# Fitting a nanobody to a bacterial SnoaL-like protein

The surface this nanobody covers on its target, a bacterial SnoaL-like domain-containing protein, combines an exposed loop with helices bearing aromatic and other nonpolar side chains.

Target sequence: MSNEEVIRDFIAAWSRLNVDELVSFFAEDGIYHNMPTGPVQGHAALRKFIGGFINGWSETTWDVLTLMSAGDKVVAERLDRTVAHGKQIDLPCCGVFELKDGKIAVWRDYFDLATYMKPLGG

Starting nanobody: EVQLVESGGGLVQPGGSLTLSCAASGFTFDSYIMAWYRQAPGKKRELVAAISNVEFTYYMDSVKGRFTISRDNAKNSVYLQMNSLRAEDTAVYYCARVDFSEPEPGSWGQGTLVTVSS

Predicted complex (target, then binder):
Amino acid sequence: MSNEEVIRDFIAAWSRLNVDELVSFFAEDGIYHNMPTGPVQGHAALRKFIGGFINGWSETTWDVLTLMSAGDKVVAERLDRTVAHGKQIDLPCCGVFELKDGKIAVWRDYFDLATYMKPLGG
Amino acid sequence: EVQLVESGGGLVQPGGSLTLSCAASGFTFDSYIMAWYRQAPGKKRELVAAISNVEFTYYMDSVKGRFTISRDNAKNSVYLQMNSLRAEDTAVYYCARVDFSEPEPGSWGQGTLVTVSS
Repeated sequence: MSNEEVIRDFIAAWSRLNVDELVSFFAEDGIYHNMPTGPVQGHAALRKFIGGFINGWSETTWDVLTLMSAGDKVVAERLDRTVAHGKQIDLPCCGVFELKDGKIAVWRDYFDLATYMKPLGG
Repeated sequence: EVQLVESGGGLVQPGGSLTLSCAASGFTFDSYIMAWYRQAPGKKRELVAAISNVEFTYYMDSVKGRFTISRDNAKNSVYLQMNSLRAEDTAVYYCARVDFSEPEPGSWGQGTLVTVSS
């Protein structure tokens, strides 16, 4: 399975809202880094972070707009359309993924914090 | 245990300025989003401004350009500079610790009162 196929499968997996499935895409010491905040490393921490994160989500669909790869890196521009705590959040994101042995070693996710916070603030 | 202590509230005339401060302890301050909320009498508590641990910011529309949130991770402190104050800014202001993954704060301060009146 190519690195591009792994990342397309990972993005699609978010719509299933299954924490164990999502964590399984990461290397054992894998890092998930939302750039407006800080990184989370390792399966135990990832499970807690992702689980807390999607707990209020009733549905999510991540539309891939642009996907490119070179070597061990994949870049995926997305629109993440999520219903969180009854609020619609449409979040443009760009993720840079570094893969090792078909697993996500590092995921840096770039997005605008204000766009994320505004629907939730009120 | 988590403690958030607000200060700097007071009585101020319309058009005036105040700086609110929040001293934090009992947690790893530089790992959290910090926020200011406010609650006017008879109204719901509302998010005023937020600042991530790496200083990306959010402001509610009615305060943009007038209020500035900042943090000093070395002093475990978050600040709200309030300029061009208006009567509708009168409220109790609360410092809050926010986890990125949760829409509501897990911890609150006791609040500091800001009154904007002539």

Numbering runs sequentially along each chain, without an antibody scheme. Initially, the binder's CDR1 and CDR2 loops meet target Pro36 and Thr37, its CDR3 reaches target Phe53 and Tyr116, and its framework rests against the helix carrying target Met117.

All structures and outcomes here are computed, and none is confirmed by experiment. Each step modifies the reference, meaning the best design so far.

## Step 1: Ser31 to Asn, Asn53 to Tyr

Is the nanobody a worse binder after these replacements?

Result: Yes, it is predicted to bind worse. Binder Asn53 originally rests on target Thr37, while binder Ser31 has no steady partner. The variant cannot be placed reliably, so its contacts offer no explanation. The starting design remains the reference.

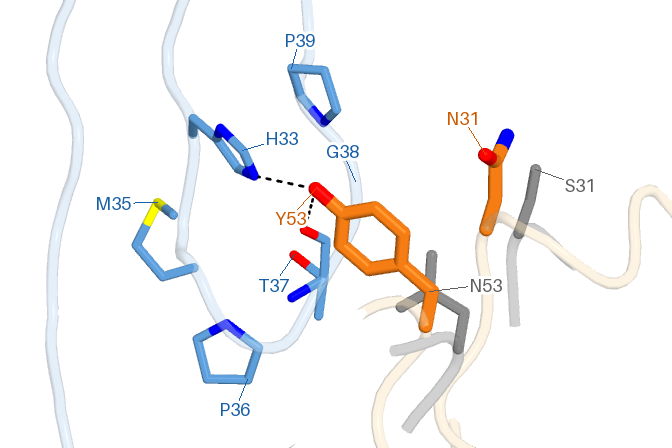
Ser31 to Asn and Asn53 to Tyr near target Pro36, Thr37 and Gly38, with old side chains gray, new ones orange and target residues blue. In every panel, a dashed line is a polar contact in that particular model; only those that persist from model to model count as bonds in the text.

## Step 2: Phe56 to Thr, Phe100 to Leu

What does exchanging these two rings do to binding?

Result: It greatly enhances predicted binding, and this becomes the reference. Binder Leu100 keeps the ring's contacts with target Asn34, Thr37, Phe53 and Tyr116, but loses Phe49, Phe111 and a hydrogen bond to Tyr116. Binder position 56 leaves target Pro36 and only grazes Leu113.

Meanwhile, binder Ile33 settles against target Pro36, and the backbones of binder Ser31 and Asn53 gain hydrogen bonds to target Thr37 and Pro36, respectively. Smaller side chains may let the target loop sit closer, though neither replacement can be credited alone.

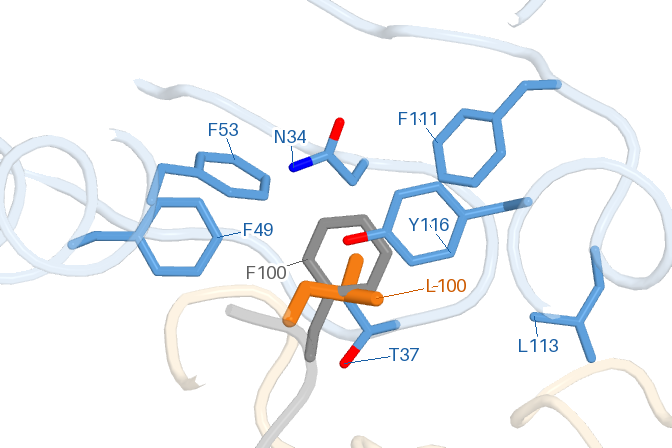
Phe100 to Leu among target Asn34, Thr37, Phe53 and Tyr116.

## Step 3: Ile33 to Phe, Leu100 to His, Ser101 to Lys

Is this variant predicted to be the better binder?

Result: No, it is predicted to be far worse. In the reference, binder Ile33 touches target Pro36 and Leu113, while binder Leu100 and Ser101 meet target Phe53. The variant's placement is uncertain, but histidine and charged lysine plausibly suit that aromatic patch poorly.

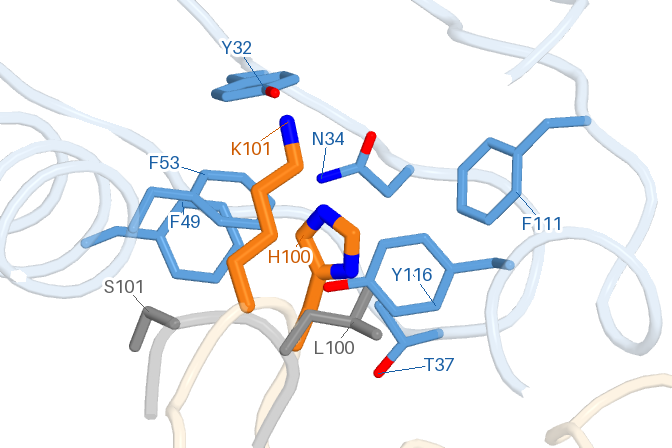
Leu100 to His and Ser101 to Lys, overlaid on the reference pose, near target Phe49, Phe53 and Tyr116.

## Step 4: Ser52 to Leu, Asn53 to Phe

Does this pair make a worse binder than the reference?

Result: Yes, predicted binding is far weaker. In the reference, binder Ser52 lies against target Pro36, and binder Asn53 hydrogen-bonds to the backbone of target Pro36 and Thr37. No dependable arrangement emerges for the variant, perhaps because larger, nonpolar groups crowd this loop.

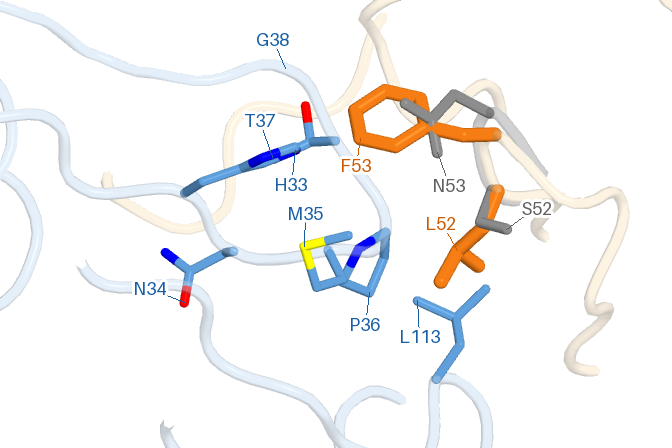
Ser52 to Leu and Asn53 to Phe, overlaid on the reference pose, beside target Pro36 and Thr37.

## Step 5: Ser31 to Phe, Asn53 to Tyr

How do two aromatic replacements here affect binding?

Result: They severely impair modelled binding. Binder Ser31 and Asn53 together supply hydrogen bonds along target Pro36, Thr37 and Gly38. Rings may obstruct that close approach, although the variant's geometry is too uncertain to show it.

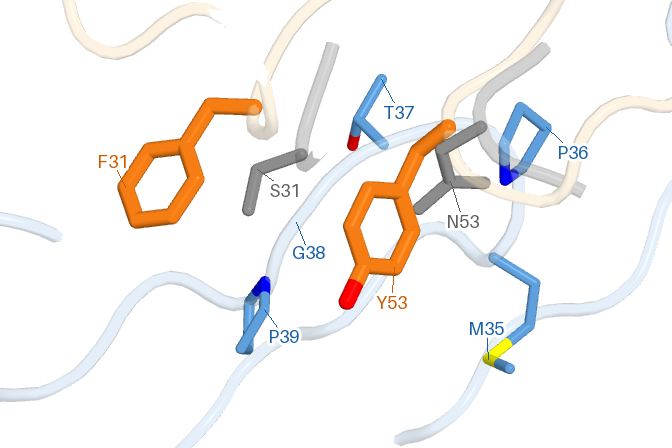
Ser31 to Phe and Asn53 to Tyr along target Met35 through Pro39.

## Step 6: Thr57 to Leu, Leu100 to Trp

Should we expect a better binder from this pair?

Result: No, the prediction is far worse. Binder Thr57 only brushes target Leu113 and Ala114, whereas binder Leu100 nestles among target Asn34, Thr37, Phe53 and Tyr116. Tryptophan may be too large there, but no trustworthy pose is available to check.

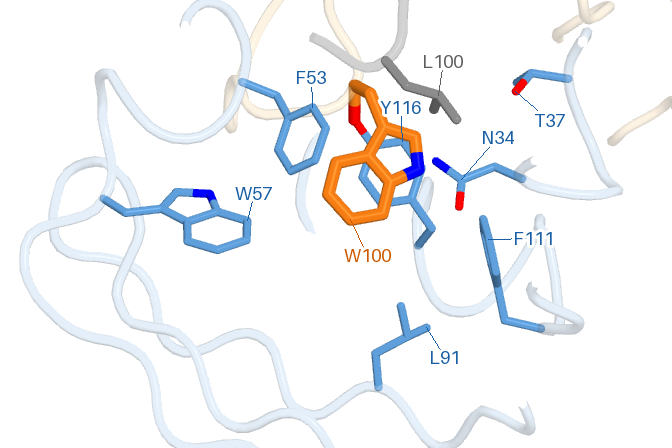
Leu100 to Trp amid target Phe53, Trp57, Phe111 and Tyr116.

## Step 7: Asn53 to Tyr, Val54 to Asp, Thr56 to Ser

Is binding poorer after these three replacements?

Result: Yes, it is predicted to be poorer. Binder Tyr53 loses asparagine's hydrogen bonds and merely skims target Pro36, and binder Ser31 loses its bond to target Thr37. Binder Ser56 now leans on target Leu113, and binder position 54 remains without a steady partner. The loosened hold on the loop probably outweighs the added packing.

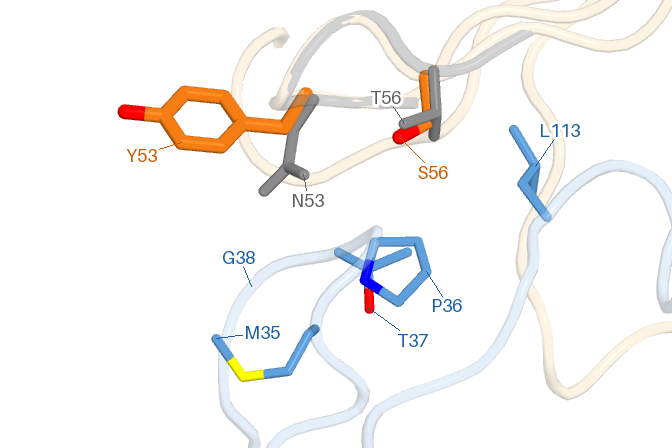
Asn53 to Tyr and Thr56 to Ser near target Pro36, Thr37 and Leu113.

## Step 8: Thr56 to Met, Thr57 to Leu

What happens to binding when both threonines are replaced?

Result: Computed binding weakens. Binder Met56 lies against target Pro36 and Leu113, where threonine only grazes the latter, and binder Leu57 stays marginal. Binder Ala50 gains contact with target Met117, and binder Asp61 forms a salt bridge with target Lys118, but binder Leu100 loses target Asn34. These contacts do not readily explain the decline.

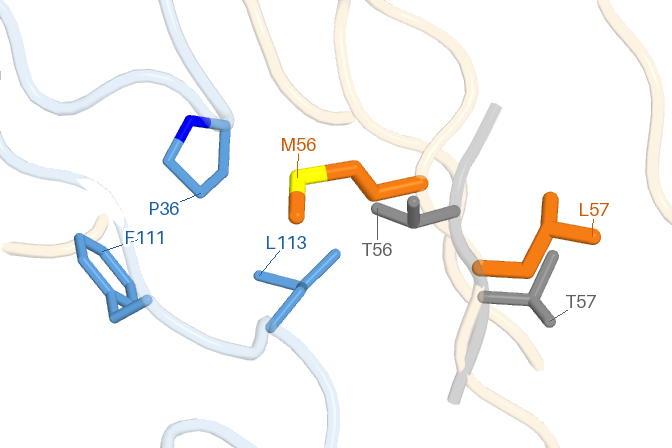
Thr56 to Met and Thr57 to Leu beside target Pro36, Phe111 and Leu113.

## Step 9: Asn53 to Met, Thr57 to Val

Does this variant come out ahead of the reference?

Result: No, it is predicted to bind far worse and has no reliable placement. Methionine cannot reproduce the side-chain hydrogen bond from binder Asn53 to the backbone of target Thr37. That may matter more than altering binder Thr57, which hardly reaches the target.

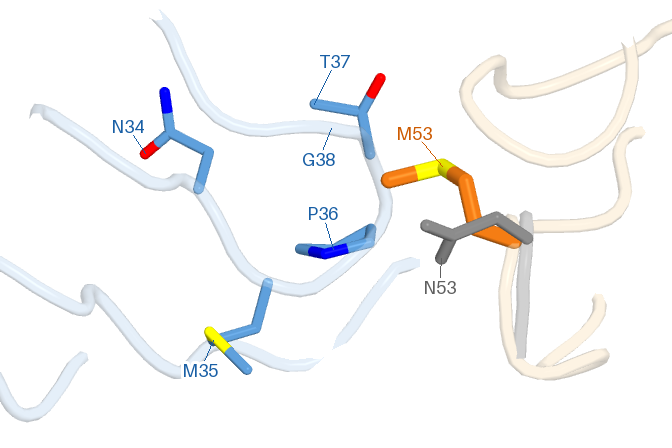
Asn53 to Met, overlaid on the reference pose, along target Asn34 through Gly38.

## Step 10: Ser31 to Asn, Ser101 to Gly

Is the nanobody a worse binder with these serines replaced?

Result: No, it is predicted to bind better, and both replacements join those of step 2 in the reference. Binder Asn31 keeps the backbone bond to target Gly38 and rests against that residue, though the bond to Thr37 goes. Binder Gly101 trades serine's contacts with target Phe49, Gly52 and Phe53 for a backbone hydrogen bond to target Tyr116. Binder Ala50 and Val98 both gain target Met117. Glycine's flexibility may let CDR3 resettle, but its contribution is not isolated.

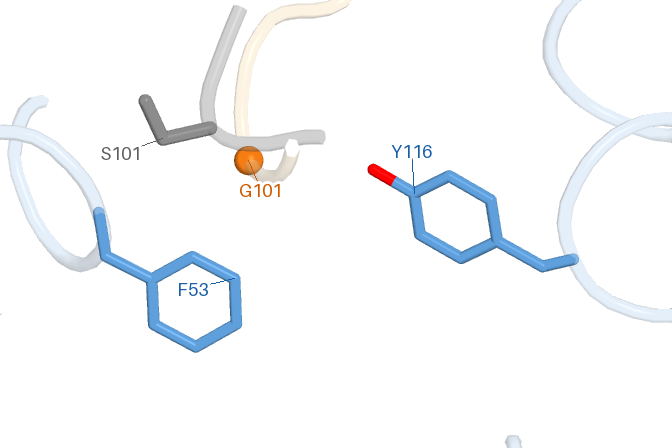
Ser101 to Gly near target Phe53 and Tyr116, with the old binder overlaid on the new pose.

## Step 11: Ser52 to Met, Thr57 to Ile

What do these nonpolar replacements do to binding?

Result: They sharply reduce predicted binding, leaving the pose unresolved. In the reference, binder Ser52 abuts target Pro36, while binder Thr57 is peripheral. As in step 4, there may be little room at position 52, although both variants carry a second replacement.

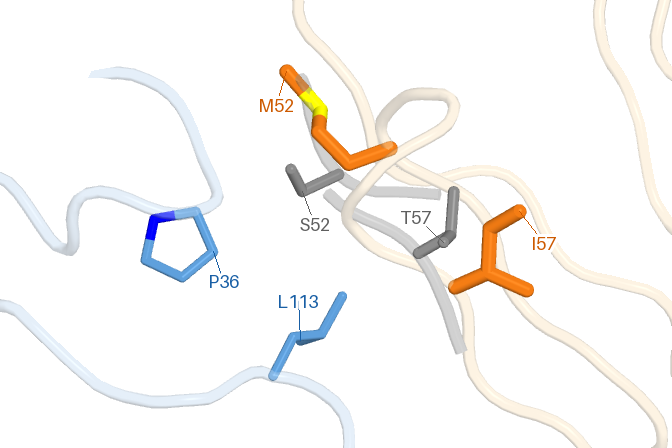
Ser52 to Met and Thr57 to Ile near target Pro36 and Leu113.

## Step 12: Asn53 to Tyr, Val54 to Asp

Is this the better binder in the prediction?

Result: No, it is predicted to be far worse. Binder Tyr53 retains the backbone bond to target Pro36 and contact with Thr37, but lacks asparagine's hydrogen bond to the Thr37 backbone. Binder Asp54 loses valine's faint touch on target Met35, while binder Thr56 gains packing against target Leu113. The missing bond may contribute, but such modest changes hardly explain so large a drop.

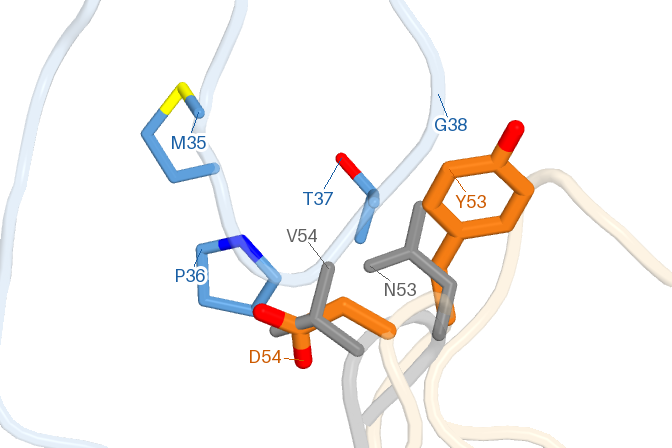
Asn53 to Tyr and Val54 to Asp beside target Met35 through Gly38.

## Step 13: Leu100 to Phe, Gly101 to Ser

Does restoring these starting residues make binding worse?

Result: Yes, modelled binding is much worse. The nanobody shifts, and its Phe100 meets target Phe53, Tyr116 and Leu120, giving up Asn34 and Thr37. Binder Ser101 loses glycine's bond to target Tyr116, and binder Pro103 leaves target His85. The smaller pair apparently seats CDR3 better.

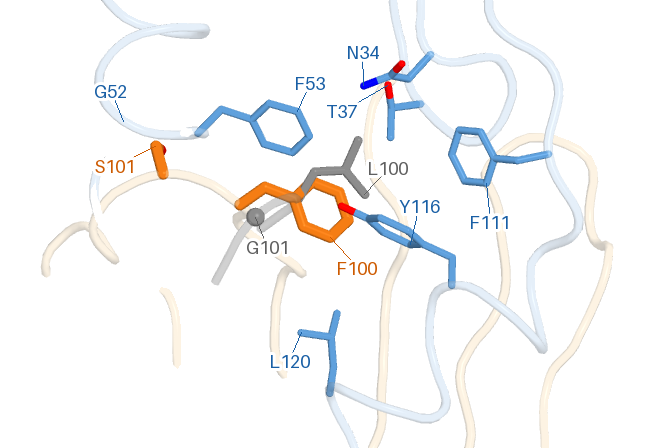
Leu100 to Phe and Gly101 to Ser among target Phe53, Tyr116 and Leu120.

## Step 14: Asn53 to Tyr, Glu55 to Gly

How does binding respond to this pair?

Result: Predicted binding falls steeply. Binder Tyr53 spreads over target Pro36, Thr37 and Gly38, yet again lacks the bond to the Thr37 backbone. Binder position 55 has no steady contact either way, and binder Tyr58 loses target Lys118. Broader packing seems a poor substitute for a well-placed hydrogen bond.

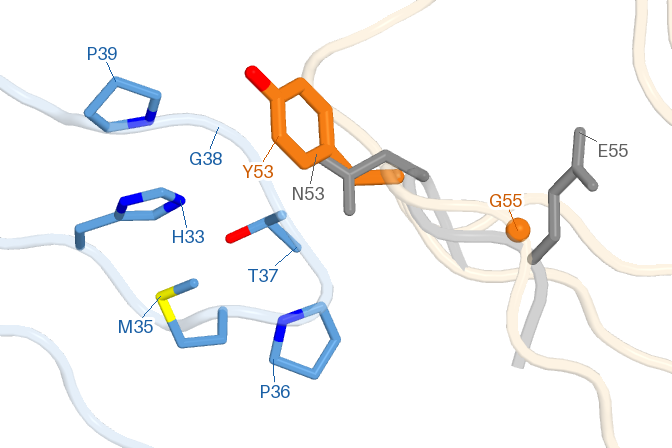
Asn53 to Tyr and Glu55 to Gly near target Pro36, Thr37 and Gly38.

## Step 15: Asn31 to Tyr, Ile33 to Gly, Ala50 to Phe

Is this combination expected to bind better?

Result: No, it is expected to bind far worse, and its position is uncertain. Glycine removes the binder side chain that touches target Pro36, Thr37 and Leu113. The new rings may also crowd target Gly38 and Met117, the respective partners of binder Asn31 and Ala50.

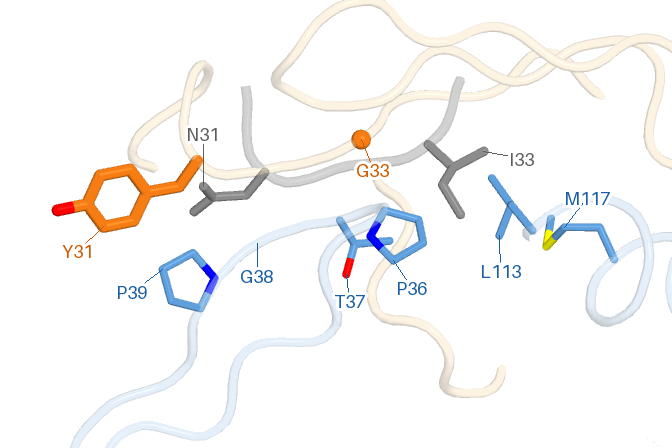
Asn31 to Tyr and Ile33 to Gly near target Pro36, Gly38 and Leu113.

## Step 16: Tyr32 to Phe, Val54 to Gly, Glu102 to Gln

Do these replacements leave a worse binder than the reference?

Result: No, predicted binding improves, and all three are kept. Binder Glu102 only grazes the target, whereas Gln102 hydrogen-bonds to target His85 and the backbone of Gly52, Phe53 and Asn55. Unlike charged glutamate, an amide can donate hydrogen bonds to backbone carbonyls, which may explain the fit.

Binder Phe32 newly brushes target Thr37, and binder Gly54 has no steady partner. Binder Leu47 and Thr56 gain packing against target Leu120 and Leu113, respectively, and binder Gly101 gains a hydrogen bond to target Trp57. Credit belongs to the three replacements together.

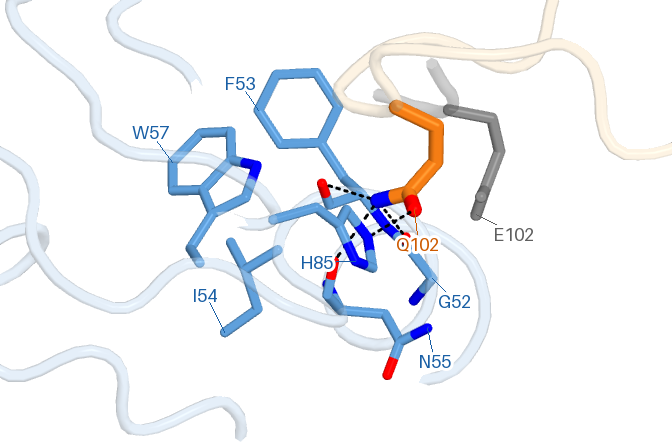
Glu102 to Gln among target Gly52, Phe53, Asn55 and His85.

## What this target wants from a binder

Step 16 gives the best design, predicted to bind far better than the start. It carries Asn31, Phe32, Gly54, Thr56, Leu100, Gly101 and Gln102.

Final sequence: EVQLVESGGGLVQPGGSLTLSCAASGFTFDNFIMAWYRQAPGKKRELVAAISNGETTYYMDSVKGRFTISRDNAKNSVYLQMNSLRAEDTAVYYCARVDLGQPEPGSWGQGTLVTVSS

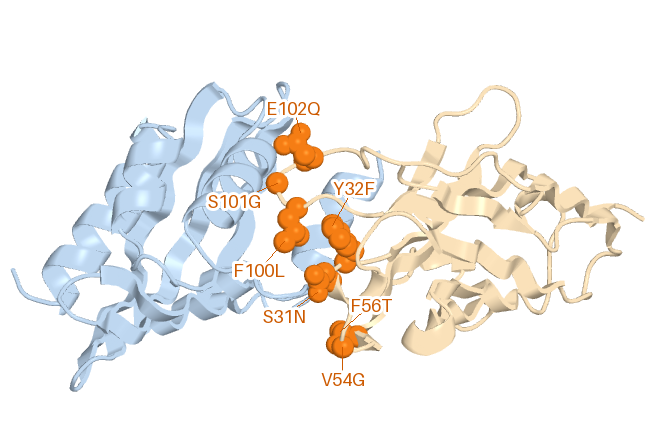
The final complex, with the target pale blue, the binder pale orange and side chains differing from the start as orange spheres.

Along target Pro36 through Gly38, the predictions favor compact polar binder residues, namely Asn31, Ser52 and especially Asn53, supported by nonpolar Ile33. Around target Phe53, Tyr116 and His85, they favor a medium aliphatic side chain at binder position 100, flexible glycine at 101 and a neutral amide at 102. Binder Leu47, Ala50, Tyr58 and Val98 provide a largely nonpolar cover for target Met117, with small binder Thr56 against target Leu113.

The predictions disfavor variants with bulky replacements at binder positions 52 and 53, rings at 31 or 100, or nonpolar replacements at 57. Because replacements always come in groups, these preferences are inferences. Together they favor close fit and hydrogen bonds to the target's backbone over added bulk.